# Designing a nanobody against a Desulfovibrio response regulatory domain-containing protein

The target is a response regulatory domain-containing protein from Desulfovibrio, possibly a single domain of it: MLLIANKATQSPDDQNQNPEAPMQKHILLVDSDAESLNRMSQVLRQSNYQVSVASSCDESLHLVNNCKPDCIIFDVELQGTSGTILYSRLRRNSQTRDIPAIVCTNVGPRPVCFGTGVPVLSKNCPGDVLLGAVSAAVAC

The starting nanobody, numbered sequentially rather than by an antibody scheme: EVQLVESGGGVVQPGGSLRLSCVASRISVRERGMAWYRQTPGNQRDWLATILDNGRTIYADSVKGRFTVSRDNAKNTVYLQMNSLRPEDTALYYCRDRQDGYWGQGTLVTVSS

The two are predicted to dock like this:
């Protein structure tokens, strides 16, 4: 048997993939509520997004600086601080200020500190509404 | 079915050390970020430390310098080395995968004089 060839073996990197294949987009979900995280993570993962989860502002800031996600989705209510503080810190850092952001929260409709282009969704929104917002955010 | 199983908890005196383990099944710790949290009764789980898929580690300020997260890819296991333990470190400790958010069952650490 010849194997080799076709050999899977040899050229691991160059046979690995089409260089023009799109890379999987990475979404960071930030929410202290485990049920919301599990639901949103499953919806996004089923649509072929890479998902990382975080539950606090501190954790999220460290992840963003180390992973550079393509989009961040966050709740206004976070343990230990507010999502408005997370957003403000992201926008003050030149390396993170351009990361698209989506607010997903059930806290009242007054997040006046967010930019006019930041979508605000209910945590109970249908999965296709979430996916539509994410798709629009990562396409830009 | 994905499972994360923590172990290594126990009773230790202040200033002591413990190493916690989290063995994963049906997911790979090599390919994922993994994190440690702890919980006291009546409170939400507090983030402590993360090891990223590229091997970098990050820590909450409350444990930086005392706790070290590491992994053993051959055993599909993540560790939390806890040194200079304090009574405030008494809690139920959980590991969690950072991509799908699965939780383990927890292992209890008690630091008491």
């Amino acid at each position: 048997m010849l194997l080799i060839a076709n050999k899977a073996t040899q050229s691991p990197d160059d046979q690995n993939q089409n260089p023009e294949a799109p890379m999987q987009k990475h979404i960071l979900l930030v929410d202290s509520d485990a049920e919301s995280l599990n639901r949103m993570s499953q919806v996004l993962r089923q649509s072929n997004y890479q998902v990382s989860v975080a539950s606090s502002c501190d954790e999220s800031l460290h992840l963003v600086n180390n992973c550079k996600p393509d989009c961040i989705i966050f709740d206004v209510e976070l343990q230990g601080t507010s999502g408005t503080i997370l957003y403000s810190r992201l926008r003050r850092n030149s390396q993170t200020r351009d990361i698209p952001a989506i607010v997903c929260t059930n806290v009242g409709p007054r997040p006046v500190c967010f930019g006019t282009g930041v979508p605000v969704l209910s945590k109970n929104c249908p999965g296709d509404v979430l996916l539509g917002a994410v798709s629009a955010a990562v396409a830009c | 079915e994905v499972q994360l199983v923590e172990s290594g908890g126990g009773v230790v005196q202040p200033g002591g050390s413990l190493r916690l383990s989290c063995v994963a099944s049906r997911i790979s710790v090599r390919e994922r970020g993994m994190a440690w949290y702890r919980q006291t009764p009546g409170n939400q789980r507090d983030w402590l430390a993360t090891i990223l898929d590229n091997g970098r580690t990050i820590y909450a300020d409350s444990v930086k310098g005392r706790f070290t997260v590491s992994r053993d890819n051959a055993k599909n296991t993540v560790y939390l080395q806890m040194n200079s333990l304090r009574p405030e470190d008494t809690a139920l400790y959980y590991c969690r995968d950072r991509q799908d958010g699965y939780w383990g069952q927890g292992t209890l650490v008690t630091v008491s004089s």

All structures and binding effects here are computed predictions, not laboratory measurements.

1. The first trial makes G101A in CDR3. The starting design has no reliable placement on the target, so G101 has no assignable partners. The edit is predicted to be very helpful, and the variant becomes the incumbent. A101 rests against target helix residues A34 and L37, and its backbone hydrogen-bonds to target N38. Alanine probably steadies the loop while offering a methyl group to a small nonpolar patch.

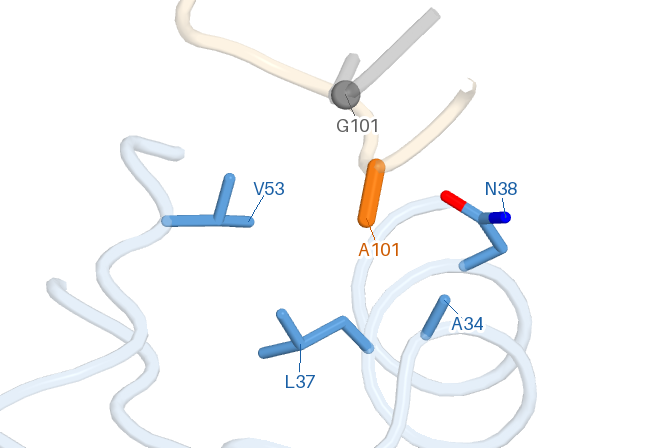
G101A beside target A34, L37, N38 and V53, with the old side chain gray, the new one orange and target residues blue. Dashes in these pictures mark polar contacts in a single prediction; only those that persist from model to model count as bonds in the text.

2. R96L/R98P/A101L changes CDR3 at three sites, including that alanine. R96 forms a salt bridge with target E59 and hydrogen-bonds to S55 and the V53 backbone. R98 hydrogen-bonds to target S52 and pairs backbone to backbone with V53. The set is predicted to be very harmful, and no dependable pose remains. Leucine cannot form the salt bridge and proline lacks a backbone NH, but the blame cannot be divided.

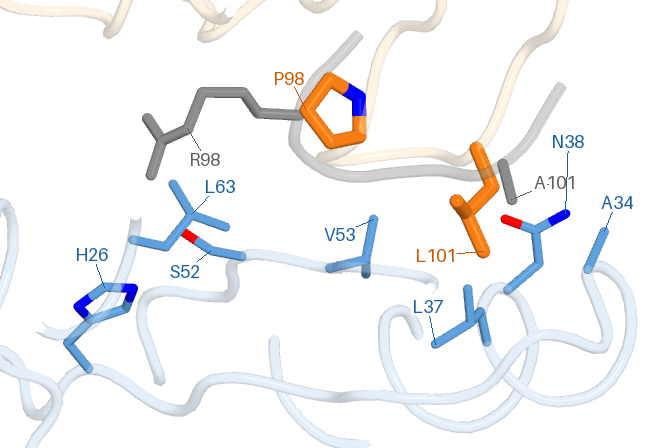
A101L and R98P overlaid on the incumbent's pose, near target A34, L37, N38, S52 and V53.

3. Next comes I58L/Y59D/A101F. In CDR2, I58 lies against target H62 and N66 and Y59 grazes H62, while A101 occupies its helix patch. The combination is predicted to be severely harmful. The binder again loses its placement, perhaps because phenylalanine is too bulky at 101, though the CDR2 edits may contribute.

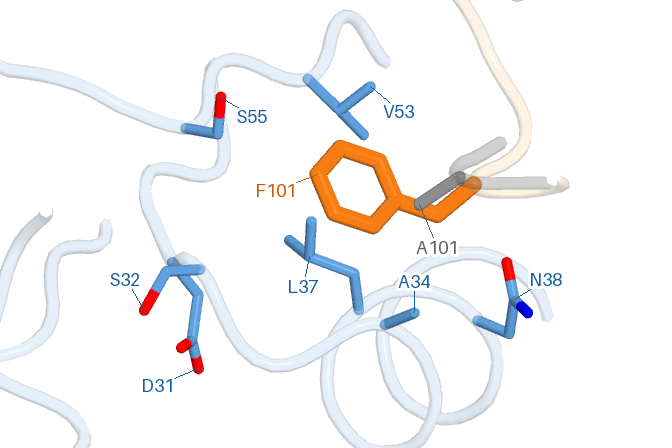
A101F among target residues including A34, L37, N38 and V53.

4. I58V/Y102H shortens the isoleucine against target H62 and N66 and replaces the CDR3 tyrosine against target N38. Together the edits are predicted to be harmful. V58 keeps both partners, while H102 only brushes N38. Thinner packing at either site could account for the loss.

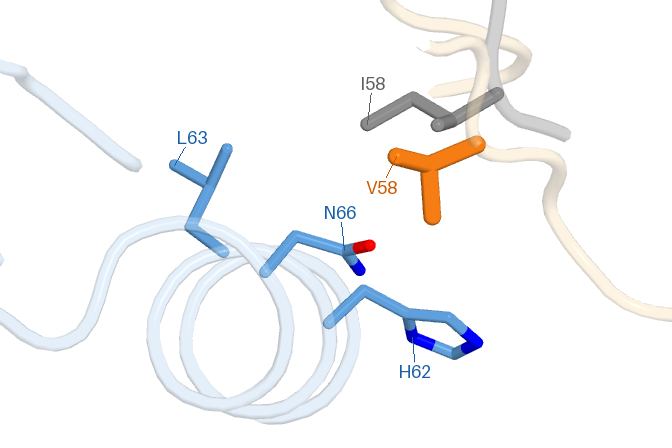
I58V with target H62, L63 and N66.

5. R98Y alone replaces the arginine that bonds to S52 and V53 on the target's strand. It is predicted to be very harmful, leaving no trustworthy pose. A rigid aromatic ring may not fit where the two backbones have to meet.

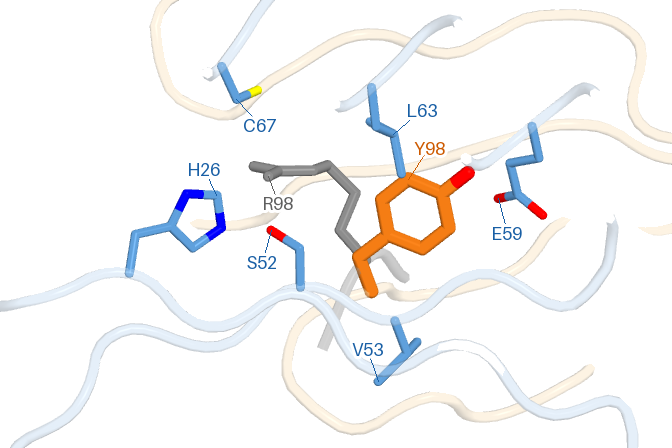
R98Y overlaid on the incumbent's pose, near target S52, V53, L63 and C67.

6. Y59Q changes the CDR2 residue that grazes target H62. The edit is predicted to be harmless but brings no gain, so it is not kept. Q59 is just as marginal, suggesting that this side chain matters little. Binder R96 loses its bond to the target V53 backbone without evident cost.

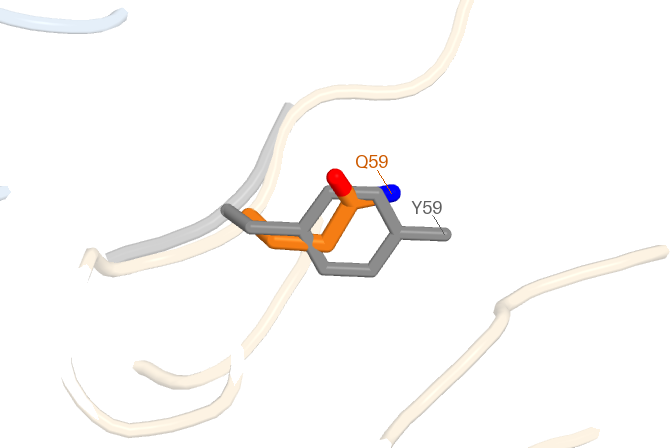
Y59Q, with no target residue close enough to be drawn.

7. L52V trims a CDR2 leucine that touches target C67. This small edit is predicted to be strongly harmful. V52 makes only glancing contact with target L63 and N66. Elsewhere, binder Y102 leaves target N38, while binder Y37 gains contact with target S55. The shorter, beta-branched side chain may unsettle how the binder sits.

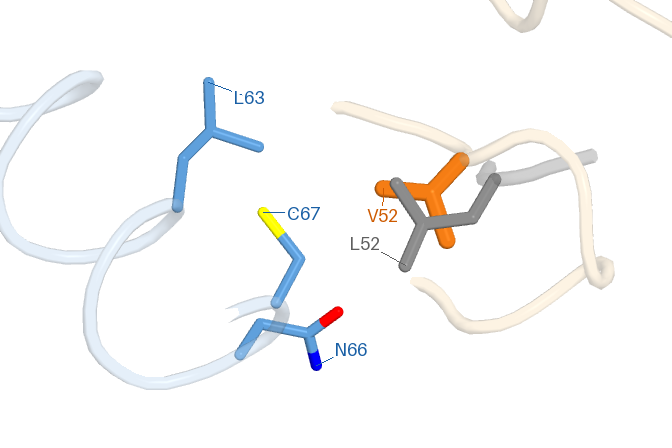
L52V with target L63, N66 and C67.

8. D100Y replaces a CDR3 aspartate that forms a salt bridge with target R45. The swap is predicted to be helpful and gives a new incumbent. Y100 lies along target N38, S41, Q42 and R45 and hydrogen-bonds to Q42, although binder Q44 loses a bond to the target G80 backbone. Broad coverage of this helix face seems worth more than the charge pair.

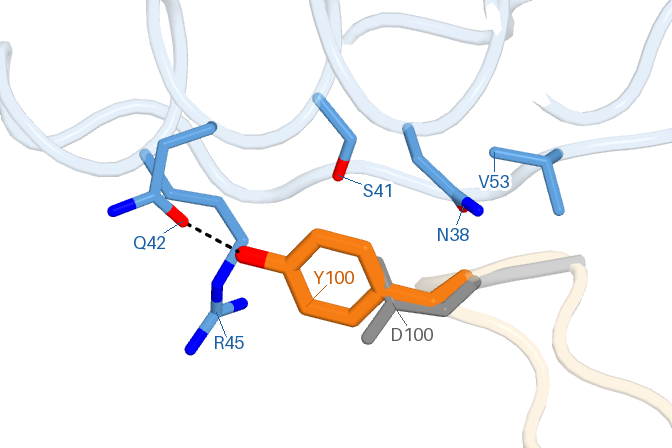
D100Y with target N38, S41, Q42, R45 and V53.

9. In R56K/I58V/R98G, the outgoing CDR2 residue R56 hydrogen-bonds to target N66, I58 touches target H62, L63 and N66, and R98 bonds to the target's strand. The trio is predicted to be harmful. K56 touches N66 without the hydrogen bond, V58 loses L63, and G98 keeps only the backbone pairing with V53. Every site gives something up, so none can be singled out.

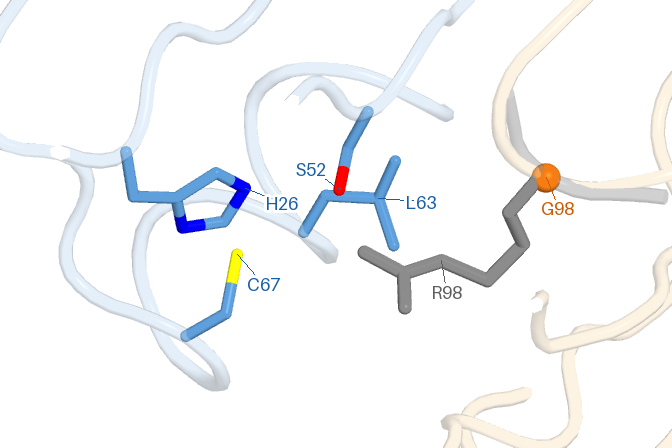
R98G with target H26, S52, L63 and C67.

10. Y102T removes the ring resting against target N38. The result is predicted to be harmful. T102 scarcely reaches N38, binder Y100 loses its packing there, and binder R96 loses its bond to target V53. Threonine apparently supplies nothing to replace the ring's contact.

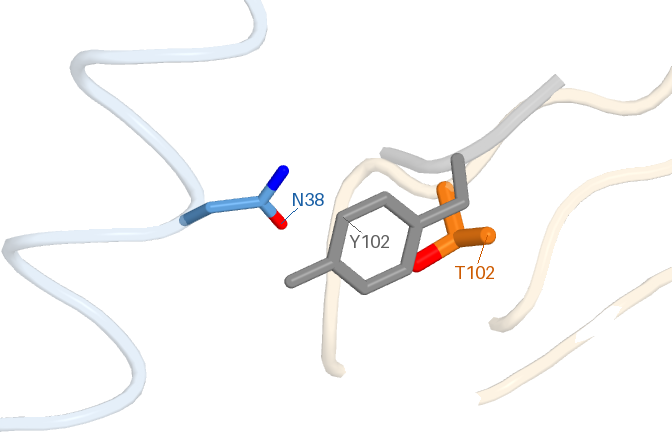
Y102T beside target N38.

11. Y100H puts a smaller ring in place of the tyrosine spanning target N38, S41, Q42 and R45. This is predicted to be harmful. H100 hydrogen-bonds to target D13 and R45 and leans on R45, but gives up the rest of the helix face. Binder Q99 also loses its bond to target R45, and binder Y102 its contact with N38. As with aspartate, polar bonds seem a poor substitute for coverage.

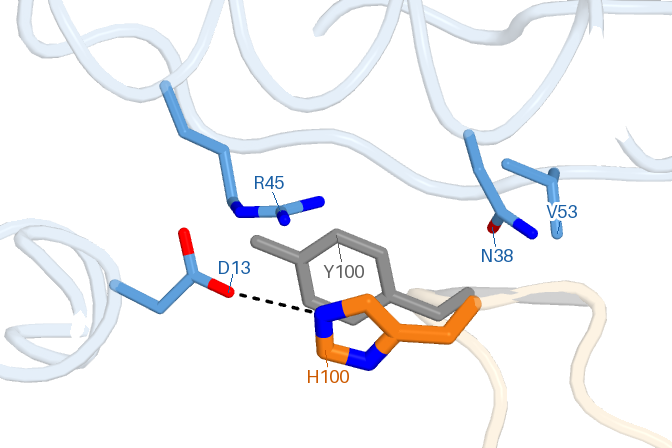
Y100H with target D13, N38, R45 and V53, the old binder laid onto the new pose.

12. Y102D revisits the tyrosine against target N38. Predicted to be harmless, with no real gain, it leaves the incumbent in place. D102 hydrogen-bonds to N38, which may make up for the lost ring as threonine does not. Binder Y100 again loses its N38 packing, but binder R32 no longer sits near the like charge of target R45.

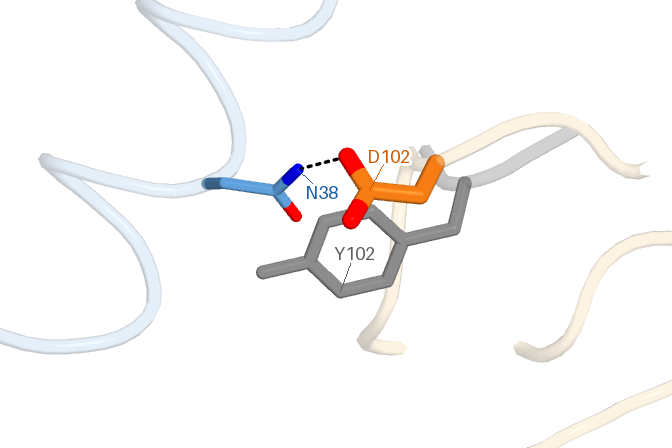
Y102D beside target N38.

13. R56F/R98Y/A101H alters the residues that meet target N66, the S52–V53 strand, and A34 and N38, respectively. The set is predicted to be very harmful, and the binder cannot be placed reliably. R98Y does this alone in trial 5, so little is learned about the other edits.

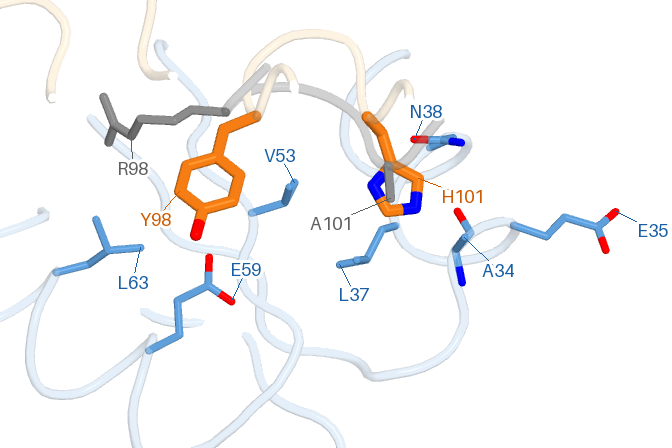
R98Y and A101H overlaid on the incumbent's pose, near target A34, L37, N38, V53 and L63.

14. R98V/Q99N/A101G stays within CDR3. R98 holds the target's strand, Q99 bonds to target R45 and through its backbone to S41, and A101 meets target A34 and N38. A very harmful effect is predicted. V98 keeps the V53 pairing and touches S52, N99 bonds to R45 and V51 instead of S41, and G101 leaves the helix. Binder R96 also loses its salt bridge to target E59. Given trial 1, glycine is the leading suspect, though it is not isolated here.

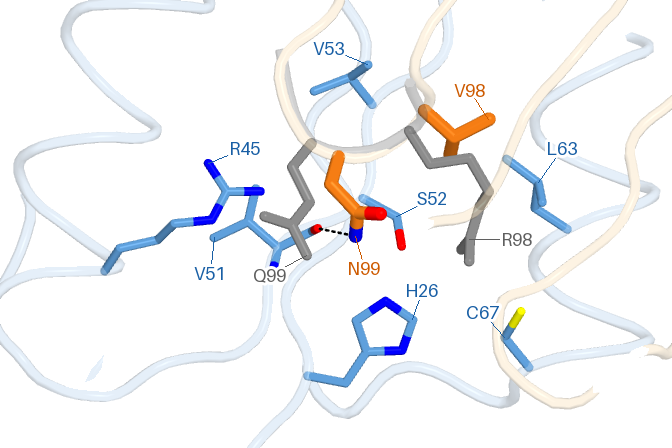
Q99N and R98V near target R45, V51, S52 and V53.

15. R30K/R32Y/T57I makes two edits in CDR1 and one in CDR2. Neither R30 nor T57 has a steady partner, while R32 sits near the like charge of target R45. The group is predicted to be helpful, and all three edits pass into the incumbent. None of the new residues holds steady contact, but binder Y37 now hydrogen-bonds to the target S55 and S56 backbones, while binder Y100 and A101 loosen at target N38. Relief of repulsion is a plausible reason, although no edit can claim the credit alone.

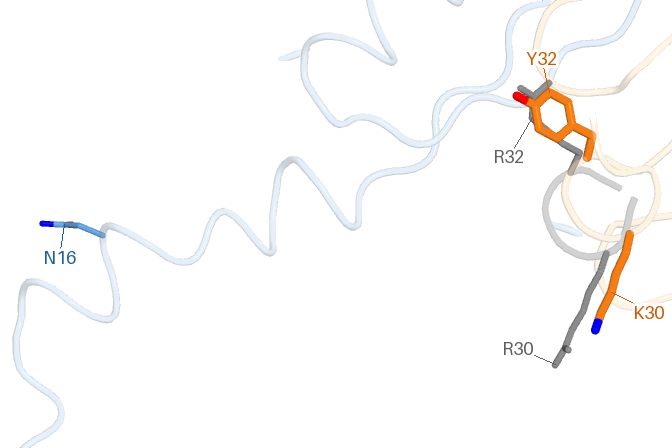
R32Y and R30K with target N16.

16. R98N/Q99N shortens the CDR3 residues that bond to target S52 and V53 and to target S41 and R45. The pair is predicted to be helpful and is carried forward. N98 keeps the V53 backbone pairing without the S52 bond, and N99 retains its bonds while also packing against R45. Binder R96 and Y100 lose hydrogen bonds to target V53 and R45, respectively. Compact amides may let the loop fit more snugly.

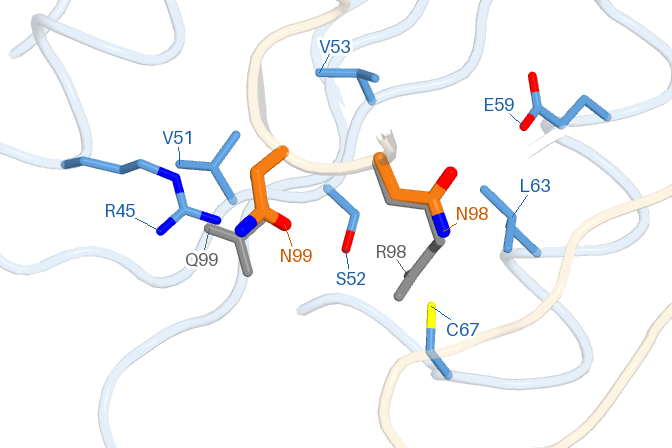
Q99N and R98N near target R45, V51, S52 and V53.

17. I58S/R96K/N99E replaces the isoleucine against target H62 and N66, the arginine engaging target V53, S55 and E59, and the asparagine at target S41 and R45. The combination is predicted to be highly harmful. S58 bonds to H62 but loses N66, and K96 keeps the salt bridge but loses the S55 hydrogen bond and V53 contact. Binder T50 also loses its bond to target E59. E99 gains salt bridges with target K7 and R45, which apparently do not offset these losses.

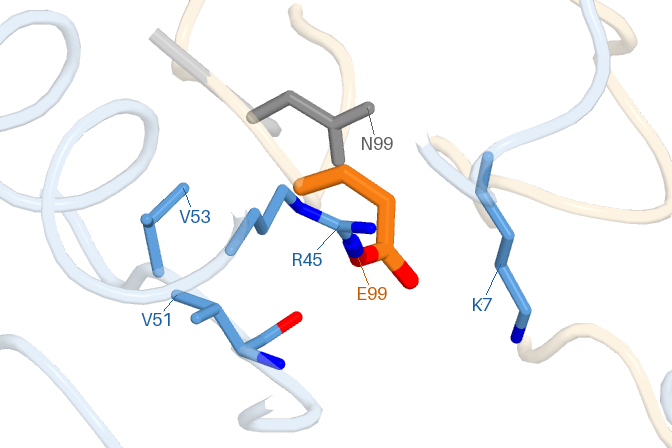
N99E with target K7, R45, V51 and V53.

18. N98R restores arginine where asparagine pairs with the target V53 backbone. The reversal is predicted to be very harmful. R98 regains the S52 bond, but binder Y37 loses its hold on target S55 and S56, suggesting that the long side chain shifts the binder. Because only position 98 changes, this points to R98N as the useful edit in trial 16.

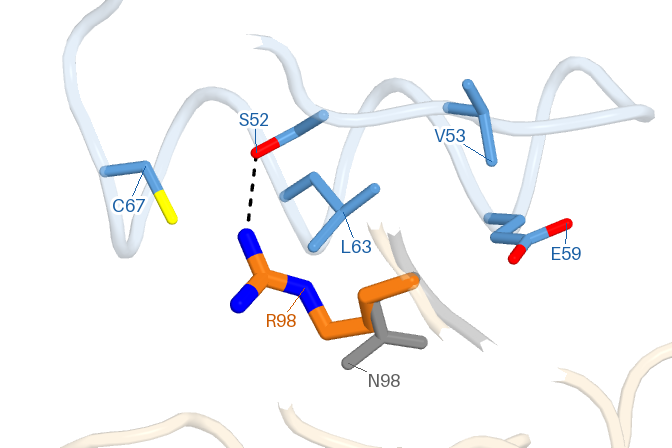
N98R with target S52, V53, E59, L63 and C67.

The best design overall comes from trial 16 and carries R30K/R32Y/T57I/R98N/Q99N/D100Y/G101A. It is predicted to be far better than the start, with a confidently modelled interface.

Its sequence is: EVQLVESGGGVVQPGGSLRLSCVASRISVKEYGMAWYRQTPGNQRDWLATILDNGRIIYADSVKGRFTVSRDNAKNTVYLQMNSLRPEDTALYYCRDNNYAYWGQGTLVTVSS

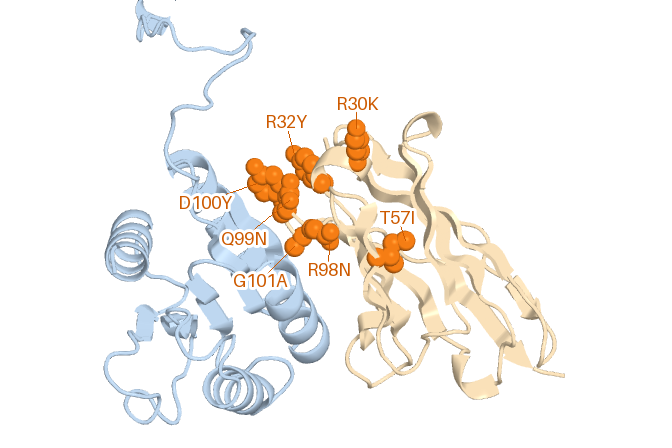
The final complex, with the target pale blue, the binder pale orange and side chains that differ from the start as orange spheres.

For this target, the predictions favor a binder whose CDR3 pairs with the strand at target V53 and covers the neighboring helix. They prefer arginine at 96 for target S55 and E59, asparagine at 98, an amide at 99 for target S41 and R45, tyrosine at 100 along the helix, and alanine at 101 against target L37. Position 102 accepts tyrosine or aspartate, both able to engage target N38.

In CDR2, the predictions support keeping leucine at 52, along with T50 for target E59, R56 for target N66 and I58 for target H62 and N66, although those three are never tested singly. The unedited framework also contributes: binder Y37, W47 and W103 cover the target from S55 to H62, while binder Q44 and R45 meet target Q79.

The models disfavor tyrosine or arginine at 98, glycine at 101, histidine or aspartate at 100, threonine at 102 and valine at 52. With less certainty, they also warn against bulk at 101 and positive charge at 32. Throughout, they tend to reward close fit more than an extra salt bridge or hydrogen bond.